The target, a DUF4440 domain-containing protein from Sphingobacteriaceae: MPNTLSDQETILLIAELEEKLLDGFKKTDLPTLDLLFADGMLFHDQYGNVLDKEMDMEAYRTGMVRINKIDVSRREIRVFESIVIVSACLFIKGSYSDILLNGKYQWLRVWGKVREEWKVISASCTSISV
The starting minibinder, 78 residues: SREELRKMEAAAEALAKAKTPDEKREVFRKFLGKDPEMLFAFLKALSKARRENGGKLLPEAVKKEAQRAYVAFYRSRQ

Predicted starting complex, target first:
């Protein structure tokens, strides 16, 4: 099967999509989040709960989750043919109901090609003690 | 507990009346607070109620799904 982009080109593309994704979180940009999340996405939150795309979207839609700031302090992008793994340490300020989300989080995010479009197919989040 | 379920039902009613994002956030803070288990259960109820009612959050649909989600969640913790 021919590869239409080199690994380096794919890394640059995913880095751009990561920027759009993080901006979407900060702005509660539901159309962008809807586009970038795969319909079958699974997300493990910092409490060990398993969310699907619709639950994650609902959290943003209703304001249960609001993200005010995201700073990327470290990011690695690894290409595996049709899968790209992103490992990132993020400093986040935000809220989850009455819980402040202010702190550092280690994220693992997996992008997969779904009908020739890169979409987030899974993610997990772990709190880092601050 | 029956008190936790009452809080989720009250949240469903209050959310139906909230017009702005700030009002909605206050509903979550007031009724669900800092309880990740209740927040997750309520979020699951919201997403299912919206999906099954054409994108609308009808208070009675949310209450029914909140009861289902809470009972299932509570039993998984026993």
């Amino acid at each position: 099967m021919p590869n239409t982009l080199s690994d380096q080109e794919t890394i640059l593309l995913i880095a751009e999509l990561e920027e759009k994704l993080l901006d979407g979180f900060k702005k509660t940009d539901l159309p962008t989040l809807d586009l970038l999340f795969a319909d079958g996405m699974l997300f493990h939150d910092q409490y060990g709960n398993v969310l699907d795309k619709e639950m994650d979207m609902e959290a943003y839609r209703t304001g249960m989750v609001r993200i005010n700031k995201i700073d990327v302090s470290r990011r690695e992008i690894r290409v595996f043919e049709s899968i790209v793994i992103v490992s990132a340490c993020l400093f986040i300020k935000g809220s989850y109901s009455d819980i402040l989300l202010n702190g550092k989080y280690q994220w693992l995010r997996v992008w997969g090609k779904v009908r020739e479009e890169w979409k987030v197919i899974s993610a997990s989040c772990t709190s880092i003690s601050v | 507990s029956r008190e936790e379920l009452r809080k989720m039902e009250a949240a469903a009613e209050a959310l139906a009346k909230a017009k702005t994002p700030d009002e909605k956030r206050e509903v979550f803070r007031k009724f669900l607070g800092k309880d990740p288990e209740m927040l997750f259960a309520f979020l699951k109820a919201l997403s299912k109620a919206r999906r099954e009612n054409g994108g609308k959050l009808l208070p009675e649909a949310v209450k029914k799904e909140a009861q289902r989600a809470y009972v299932a969640f509570y039993r998984s913790r026993q």

The modelled site on the target runs along the helix from E54 to T62, through G63 and M64 to R66, and across to Y96, S97, D98 and I99. N49, V50 and L51 border it. The helix mixes acidic residues (E54, E58) with nonpolar ones (M55, A59).

The binder meets this surface with helix 2, a short loop and helix 3. In the starting design, R25, F28 and R29 of helix 2 faced G63, S97 and D98, while G33 in the loop hydrogen-bonded to S97 and D98. On helix 3, F40 and L43 covered M55 and its neighbours, and R50 formed a salt bridge with E58. All structures and binding outcomes here were calculated; none was measured in an experiment.

The starting design was the first baseline. Each variant was compared with the baseline of its moment and replaced it only if predicted to bind better.

### Variant 1: positions 25, 42 and 77

The substitutions were R to K at position 25, F to G at position 42 and R to K at position 77. The variant is expected to be a much weaker binder, so the baseline stayed. K25 kept its packing on G63 but lost that on R66, and G42 lost a marginal contact with M64. Position 77 touched nothing in either design. The unchanged F28 also lost its contacts with G63 and S97. Glycine is flexible, and may have loosened helix 3, but the three changes cannot be separated.

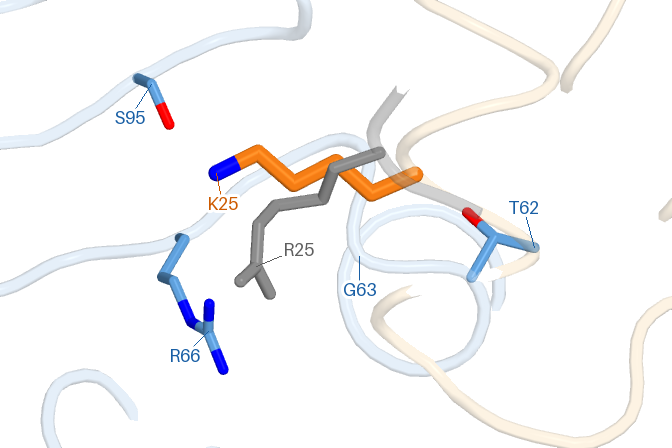
R to K at position 25 near T62, G63, R66 and S95 of the target (old side chain gray, new one orange, target residues blue). The close-ups each come from a single predicted structure, whose polar contacts are dashed; the text follows the consensus of the predictions, so the two can differ.

### Variant 2: positions 39, 41 and 45

Here L became A at position 39, and A became E at positions 41 and 45, all on helix 3. Predicted binding was much weaker, and the baseline was kept. A39 still packed on M64 and Y96 but no longer on S97. Neither glutamate settled against the target. Nearby, L43 lost M55 and M64, although K34 gained a salt bridge with D98. The smaller alanine probably filled less of the space beside Y96 and S97.

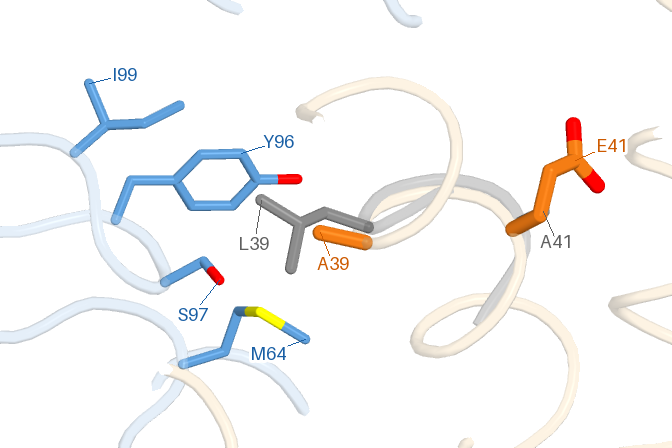
L to A at position 39 and A to E at position 41, with target residues M64, Y96, S97 and I99.

### Variant 3: positions 25, 29, 34 and 44

This variant combined R to S at position 25, R to L at position 29, K to A at position 34 and K to L at position 44. The modelled interface deteriorated badly, leaving the baseline in place. No dependable placement was predicted, so the new contacts cannot be read. In the baseline, R25 packed on G63 and R66, R29 paired with D98, K34 lay against D98 and I99, and K44 covered M55. Serine is probably too short to replace R25's reach, though any of the four could have contributed.

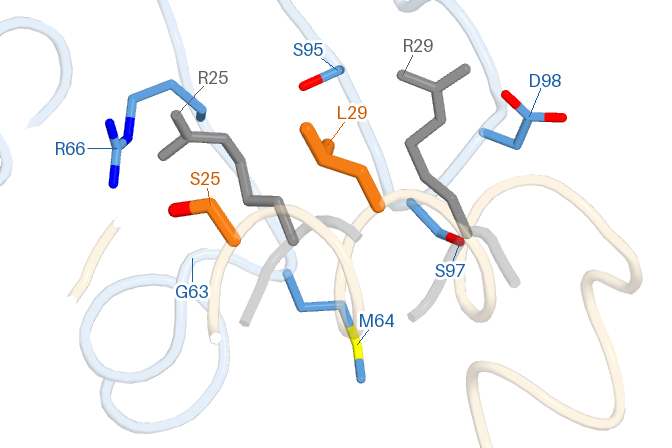
R to S at position 25 and R to L at position 29, laid onto the baseline's pose, with target residues G63, M64, R66, S95, S97 and D98.

### Variant 4: positions 28, 32 and 50

F was changed to G at position 28, L to F at position 32 and R to K at position 50. This is expected to be a much weaker binder; the baseline was unchanged. G28 kept its backbone hydrogen bond to S97 but lost all packing on T62, G63, M64 and S97. F32 made only a slight contact with M64. K50 preserved the salt bridge with E58 but not the packing on R61. The likeliest cost was the missing aromatic side chain at position 28, which glycine cannot replace.

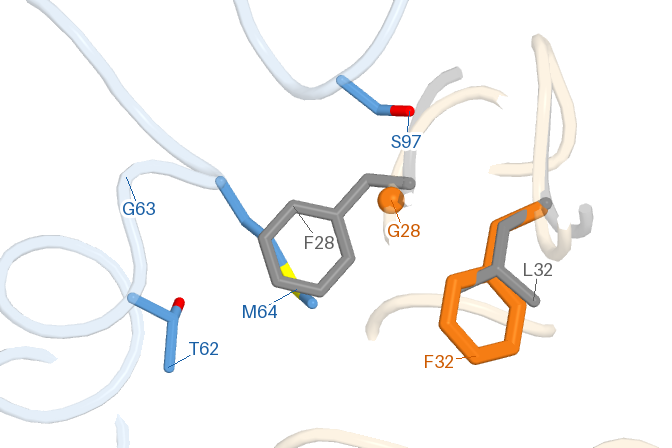
F to G at position 28 and L to F at position 32, with target residues T62, G63, M64 and S97.

### Variant 5: positions 39, 46 and 50

The set comprised L to F at position 39, L to A at position 46 and R to H at position 50. Predicted binding fell far below the baseline, which remained. The model gave no reliable pose. Previously L39 packed on M64, Y96 and S97, L46 on E58, and R50 on E58 and R61. Histidine is shorter than arginine and mostly uncharged, so it probably served E58 less well; the separate effects remain unknown.

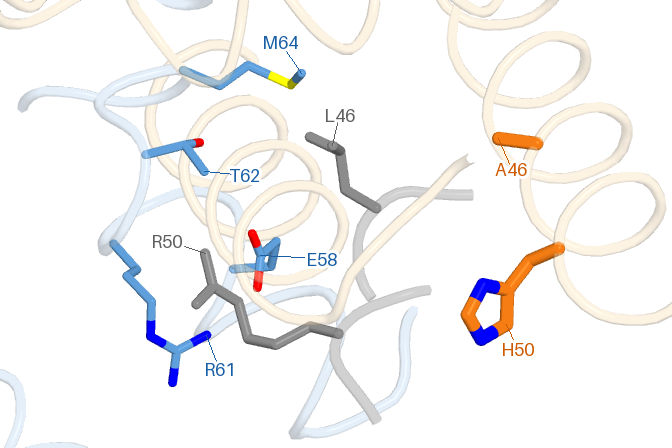
R to H at position 50 and L to A at position 46, laid onto the baseline's pose, with target residues E58, R61, T62 and M64.

### Variant 6: positions 25, 40, 43 and 46

Four residues changed: R to N at position 25, F to N at position 40, L to I at position 43 and L to N at position 46. The modelled interface was much worse, and the baseline was retained. Again the binder could not be placed with confidence. F40 had packed on N49, V50, L51 and M55, and L43 on M55, E58, A59 and M64. Asparagine at position 40 lacks an aromatic ring to cover L51 and M55, a plausible part of the loss.

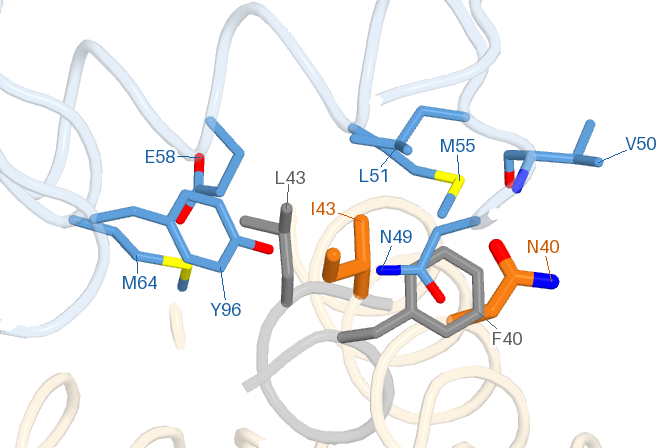
L to I at position 43 and F to N at position 40, with target residues N49, V50, L51, M55, E58, M64 and Y96.

### Variant 7: positions 24, 42, 43 and 46

The changes were K to A at position 24, F to H at position 42, L to N at position 43 and L to Y at position 46. A much weaker binder is expected, so the baseline carried on. No trustworthy pose emerged. K24 and F42 had made only marginal contacts, with T62 and M64 respectively, whereas L43 sat among M55, E58, A59 and M64. A polar asparagine probably suits that largely nonpolar patch poorly.

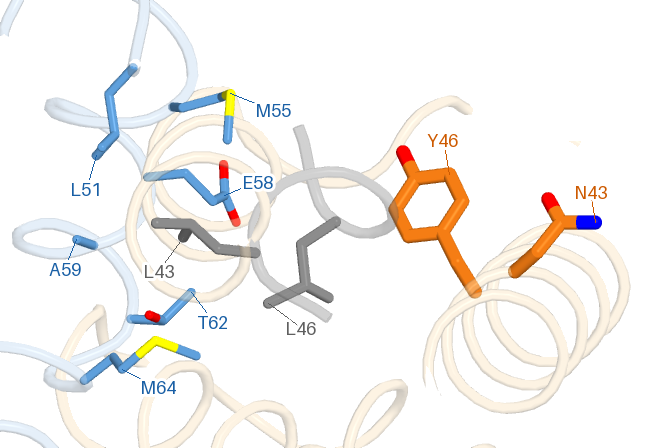
L to N at position 43 and L to Y at position 46, laid onto the baseline's pose, with target residues L51, M55, E58, A59, T62 and M64.

### Variant 8: positions 21, 24, 40 and 47

P was replaced by Q at position 21, K by M at position 24, F by H at position 40 and S by V at position 47. Predicted binding was stronger, and this variant became the baseline. Q21 gained side-chain hydrogen bonds to R66 and to the backbones of Y60 and R61, plus packing on T62 and G63, where P21 had touched nothing. M24 packed on T62. H40 gave up packing on V50 but hydrogen-bonded to its backbone, and V47 added E58 to its contacts with E54 and M55. Q21's new polar contacts may have helped, but the gain belongs to the set.

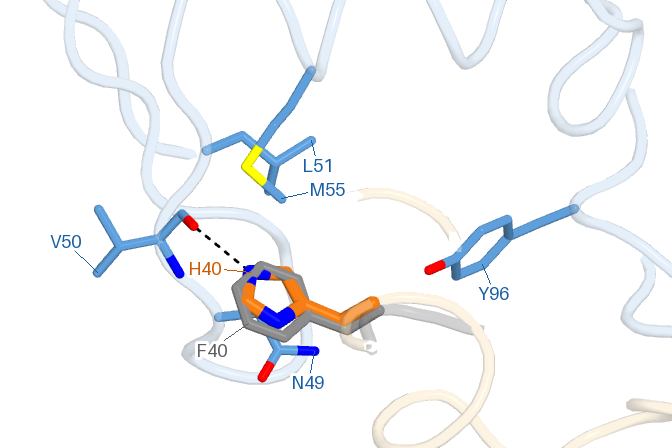
F to H at position 40, with target residues N49, V50, L51, M55 and Y96.

### Variant 9: positions 2, 25 and 40

On the new baseline, R became G at position 2, R became H at position 25 and H became P at position 40. The result is expected to be a much weaker binder and was not carried forward. Position 2 lay away from the target. H25 kept its packing on G63 and R66 and its hydrogen bond to the G63 backbone, but lost the one to S95. P40 retained only N49, losing L51, M55 and the V50 backbone. Proline fits poorly within a helix, which may have added to the damage.

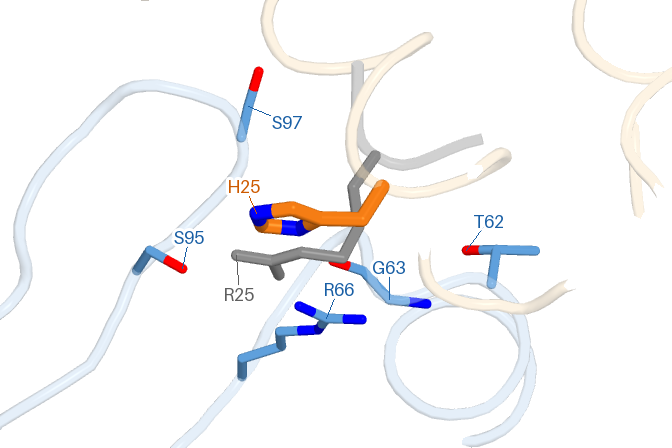
R to H at position 25, with target residues T62, G63, R66, S95 and S97.

### Variant 10: positions 15, 29 and 36

The substitutions were L to M at position 15, R to V at position 29 and P to V at position 36. The modelled interface improved, making this the new baseline. M15, like L15, had no target contact. V29 lost the salt bridge with D98 yet still packed on it and on S97. V36 kept Y47 and exchanged I99 for Y96. R25 gained hydrogen bonds to the backbones of T62 and S97, but Q21 lost its bond to R61. With gains and losses mixed, the contacts do not clearly explain the improvement.

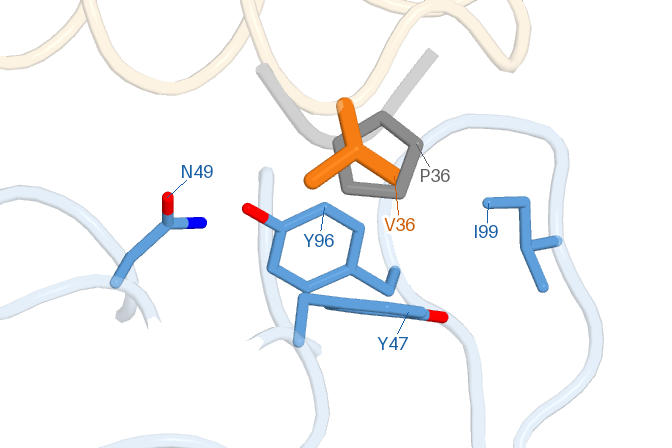
P to V at position 36, with target residues Y47, N49, Y96 and I99.

### Variant 11: positions 25, 39 and 43

R was changed to M at position 25, L to Q at position 39 and L to K at position 43. Predicted binding was much weaker, so the baseline held. The model offered no settled pose. R25 had hydrogen-bonded to S95 and to the backbones of T62, G63 and S97, while L39 and L43 covered M64 and its surroundings. Methionine's side chain cannot reproduce arginine's hydrogen bonds, a likely contributor alongside the two leucine replacements.

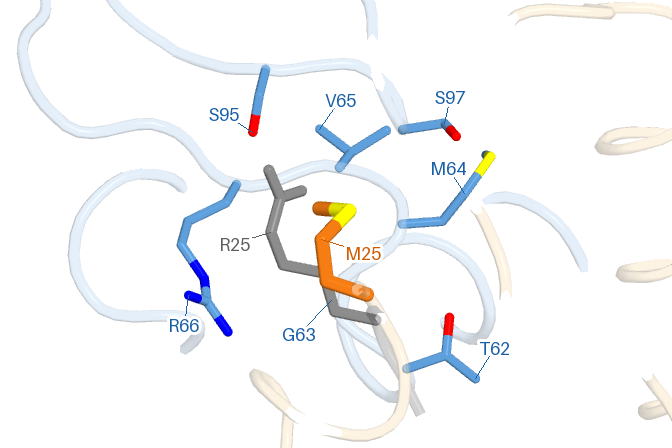
R to M at position 25, laid onto the baseline's pose, with target residues T62, G63, M64, V65, R66, S95 and S97.

### Variant 12: positions 33, 47 and 50

This combination held G to H at position 33, V to R at position 47 and R to Y at position 50. The variant is expected to be a far weaker binder than the baseline, which stood. Its placement was too uncertain to interpret. G33 had hydrogen-bonded through its backbone to S97 and D98, V47 had packed on E54, M55 and E58, and R50 had paired with E58. Tyrosine has no positive charge to offer E58, one probable cost among three changes.

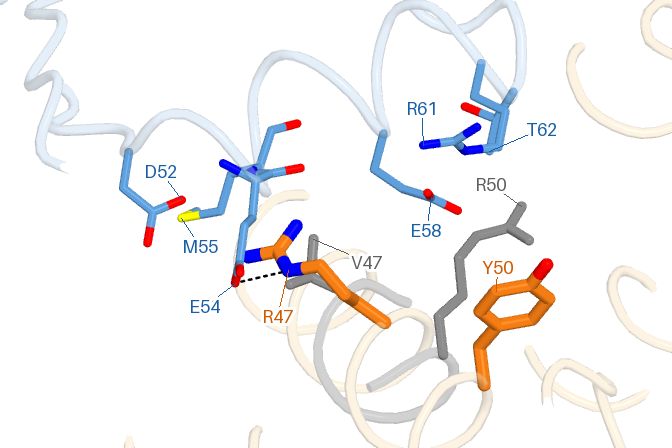
V to R at position 47 and R to Y at position 50, with target residues D52, E54, M55, E58, R61 and T62.

### Variant 13: positions 34, 39 and 46

K gave way to T at position 34, L to M at position 39 and L to D at position 46. The modelled interface deteriorated sharply, and the baseline did not change. T34 kept both D98 and I99. M39 kept Y96 and S97 but lost M64. D46 still packed on E58, now with two negative charges close together, and R50 lost its packing there. Repulsion between D46 and E58 is a reasonable partial explanation.

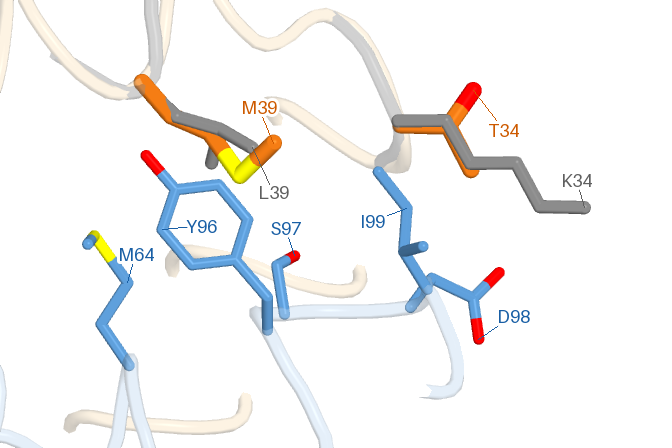
L to M at position 39 and K to T at position 34, with target residues M64, Y96, S97, D98 and I99.

### Variant 14: positions 21, 46, 47 and 51

The edits were Q to S at position 21, L to F at position 46, V to K at position 47 and R to H at position 51. Much weaker binding was predicted, and the baseline persisted. S21 still hydrogen-bonded to R66 but lost the Y60 backbone and its packing on T62 and G63. F46 added T62 to E58. K47 gained a salt bridge with D52 but gave up E58, and H51 lost the salt bridge with E54. Serine's shorter side chain probably explains the contacts lost at position 21, though not necessarily the whole decline.

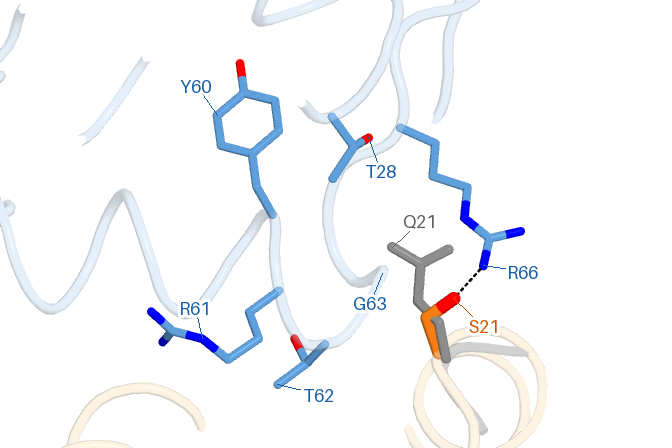
Q to S at position 21, with target residues T28, Y60, R61, T62, G63 and R66.

### Variant 15: positions 22, 34, 44 and 51

D became Q at position 22, K became L at position 34, K became E at position 44 and R became E at position 51. This is expected to be a much weaker binder, and the baseline stayed in use. No pose could be relied on. Before the change, D22 paired with R66, R51 paired with E54, K34 packed on D98 and I99, and K44 packed on M55. Glutamate at position 51 would replace attraction to E54 with likely repulsion, but the other changes may matter as much.

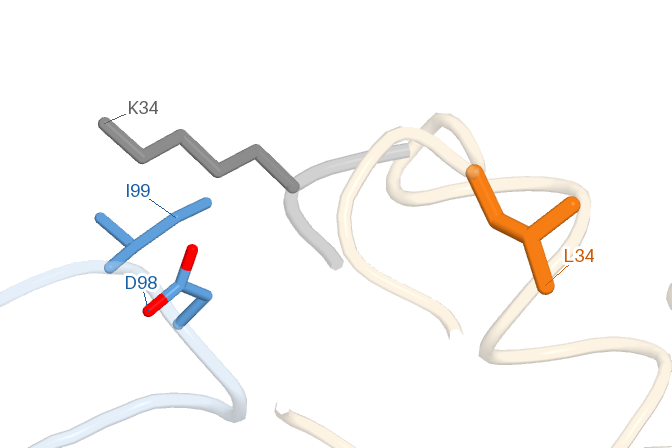
K to L at position 34, laid onto the baseline's pose, with target residues D98 and I99.

### Variant 16: positions 21, 34, 36 and 40

Q was exchanged for Y at position 21, K for Y at position 34, V for L at position 36 and H for W at position 40. Predicted binding was weaker, though not drastically so, and the baseline was kept. Y21 packed on T62 and G63 without the hydrogen bonds to R66 and the Y60 backbone. Y34 lost D98, while L36 gained I99. W40 lost L51 and the hydrogen bond to the V50 backbone. The missing polar contacts at positions 21 and 40 may have outweighed the added bulk.

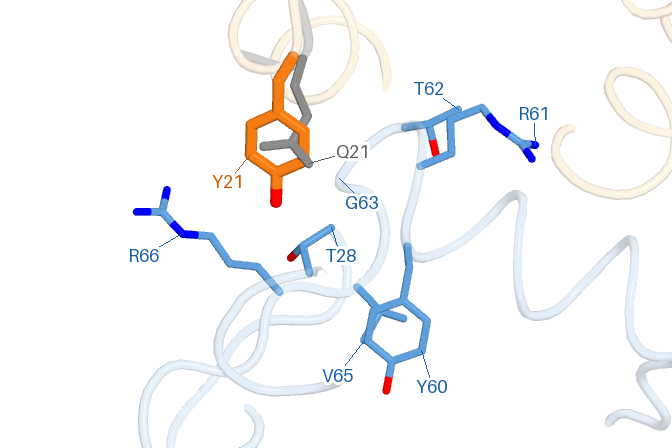
Q to Y at position 21, with target residues T28, Y60, R61, T62, G63, V65 and R66.

### Variant 17: positions 22, 34 and 43

The substitutions were D to H at position 22, K to N at position 34 and L to W at position 43. Predicted binding was much weaker, and the baseline was not replaced. The complex had no dependable pose. D22 had paired with R66, K34 had packed on D98 and I99, and L43 had filled the patch formed by M55, E58, A59 and M64. Tryptophan may simply be too large there, although the loss of D22's charge could also have contributed.

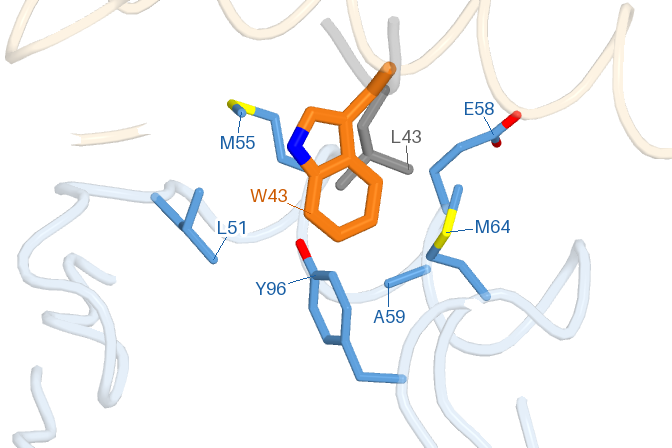
L to W at position 43, with target residues L51, M55, E58, A59, M64 and Y96.

### The best design and what the target wants

The best design was the variant with M15, V29 and V36, which also carried Q21, M24, H40 and V47 from the earlier improvement. It is predicted to bind much more strongly than the starting design.

The best design's sequence: SREELRKMEAAAEAMAKAKTQDEMREVFVKFLGKDVEMLHAFLKALVKARRENGGKLLPEAVKKEAQRAYVAFYRSRQ

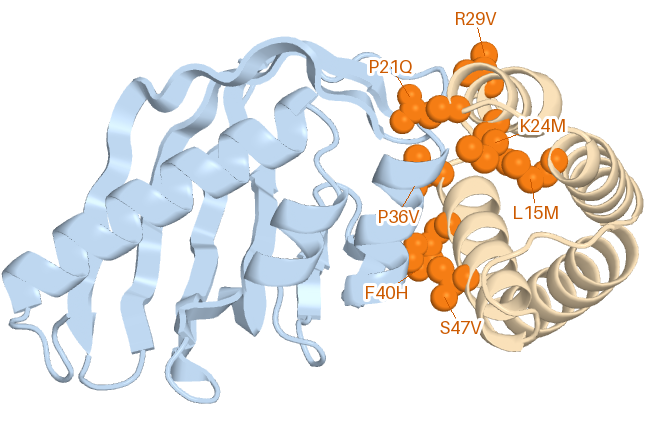
The whole final complex, with the target pale blue, the binder pale orange and the side chains that differ from the start shown as orange spheres.

The predictions favor a nonpolar centre on helix 3. L39 and L43 cover M64, M55, A59 and Y96, and every replacement tried at either position, whether smaller, larger, polar or charged, appeared in a much weaker set. L46, beside E58, followed the same pattern. Position 40 appears to suit a ring of moderate size that can also hydrogen-bond: histidine was in an improved set, while asparagine, proline and tryptophan were in weaker ones.

Around the acidic helix, the predictions favor R50 near E58 and R51 near E54. More positive charge is not automatically useful: V47 belonged to an improved set, whereas K47 and R47 belonged to weaker ones. New negative charge facing E54 or E58 is best avoided.

On helix 2, the favored pattern is Q21 and D22 for R66, R25 for the backbones around G63 and S97, and F28 for T62 and M64. All five replacements of R25 came in much weaker sets. Position 29 tolerated valine despite the lost salt bridge with D98. G33 is best kept for its backbone bonds to S97 and D98, though only one replacement was tried.

Since every variant combined several substitutions, these are preferences to test one position at a time, not proven single-residue effects.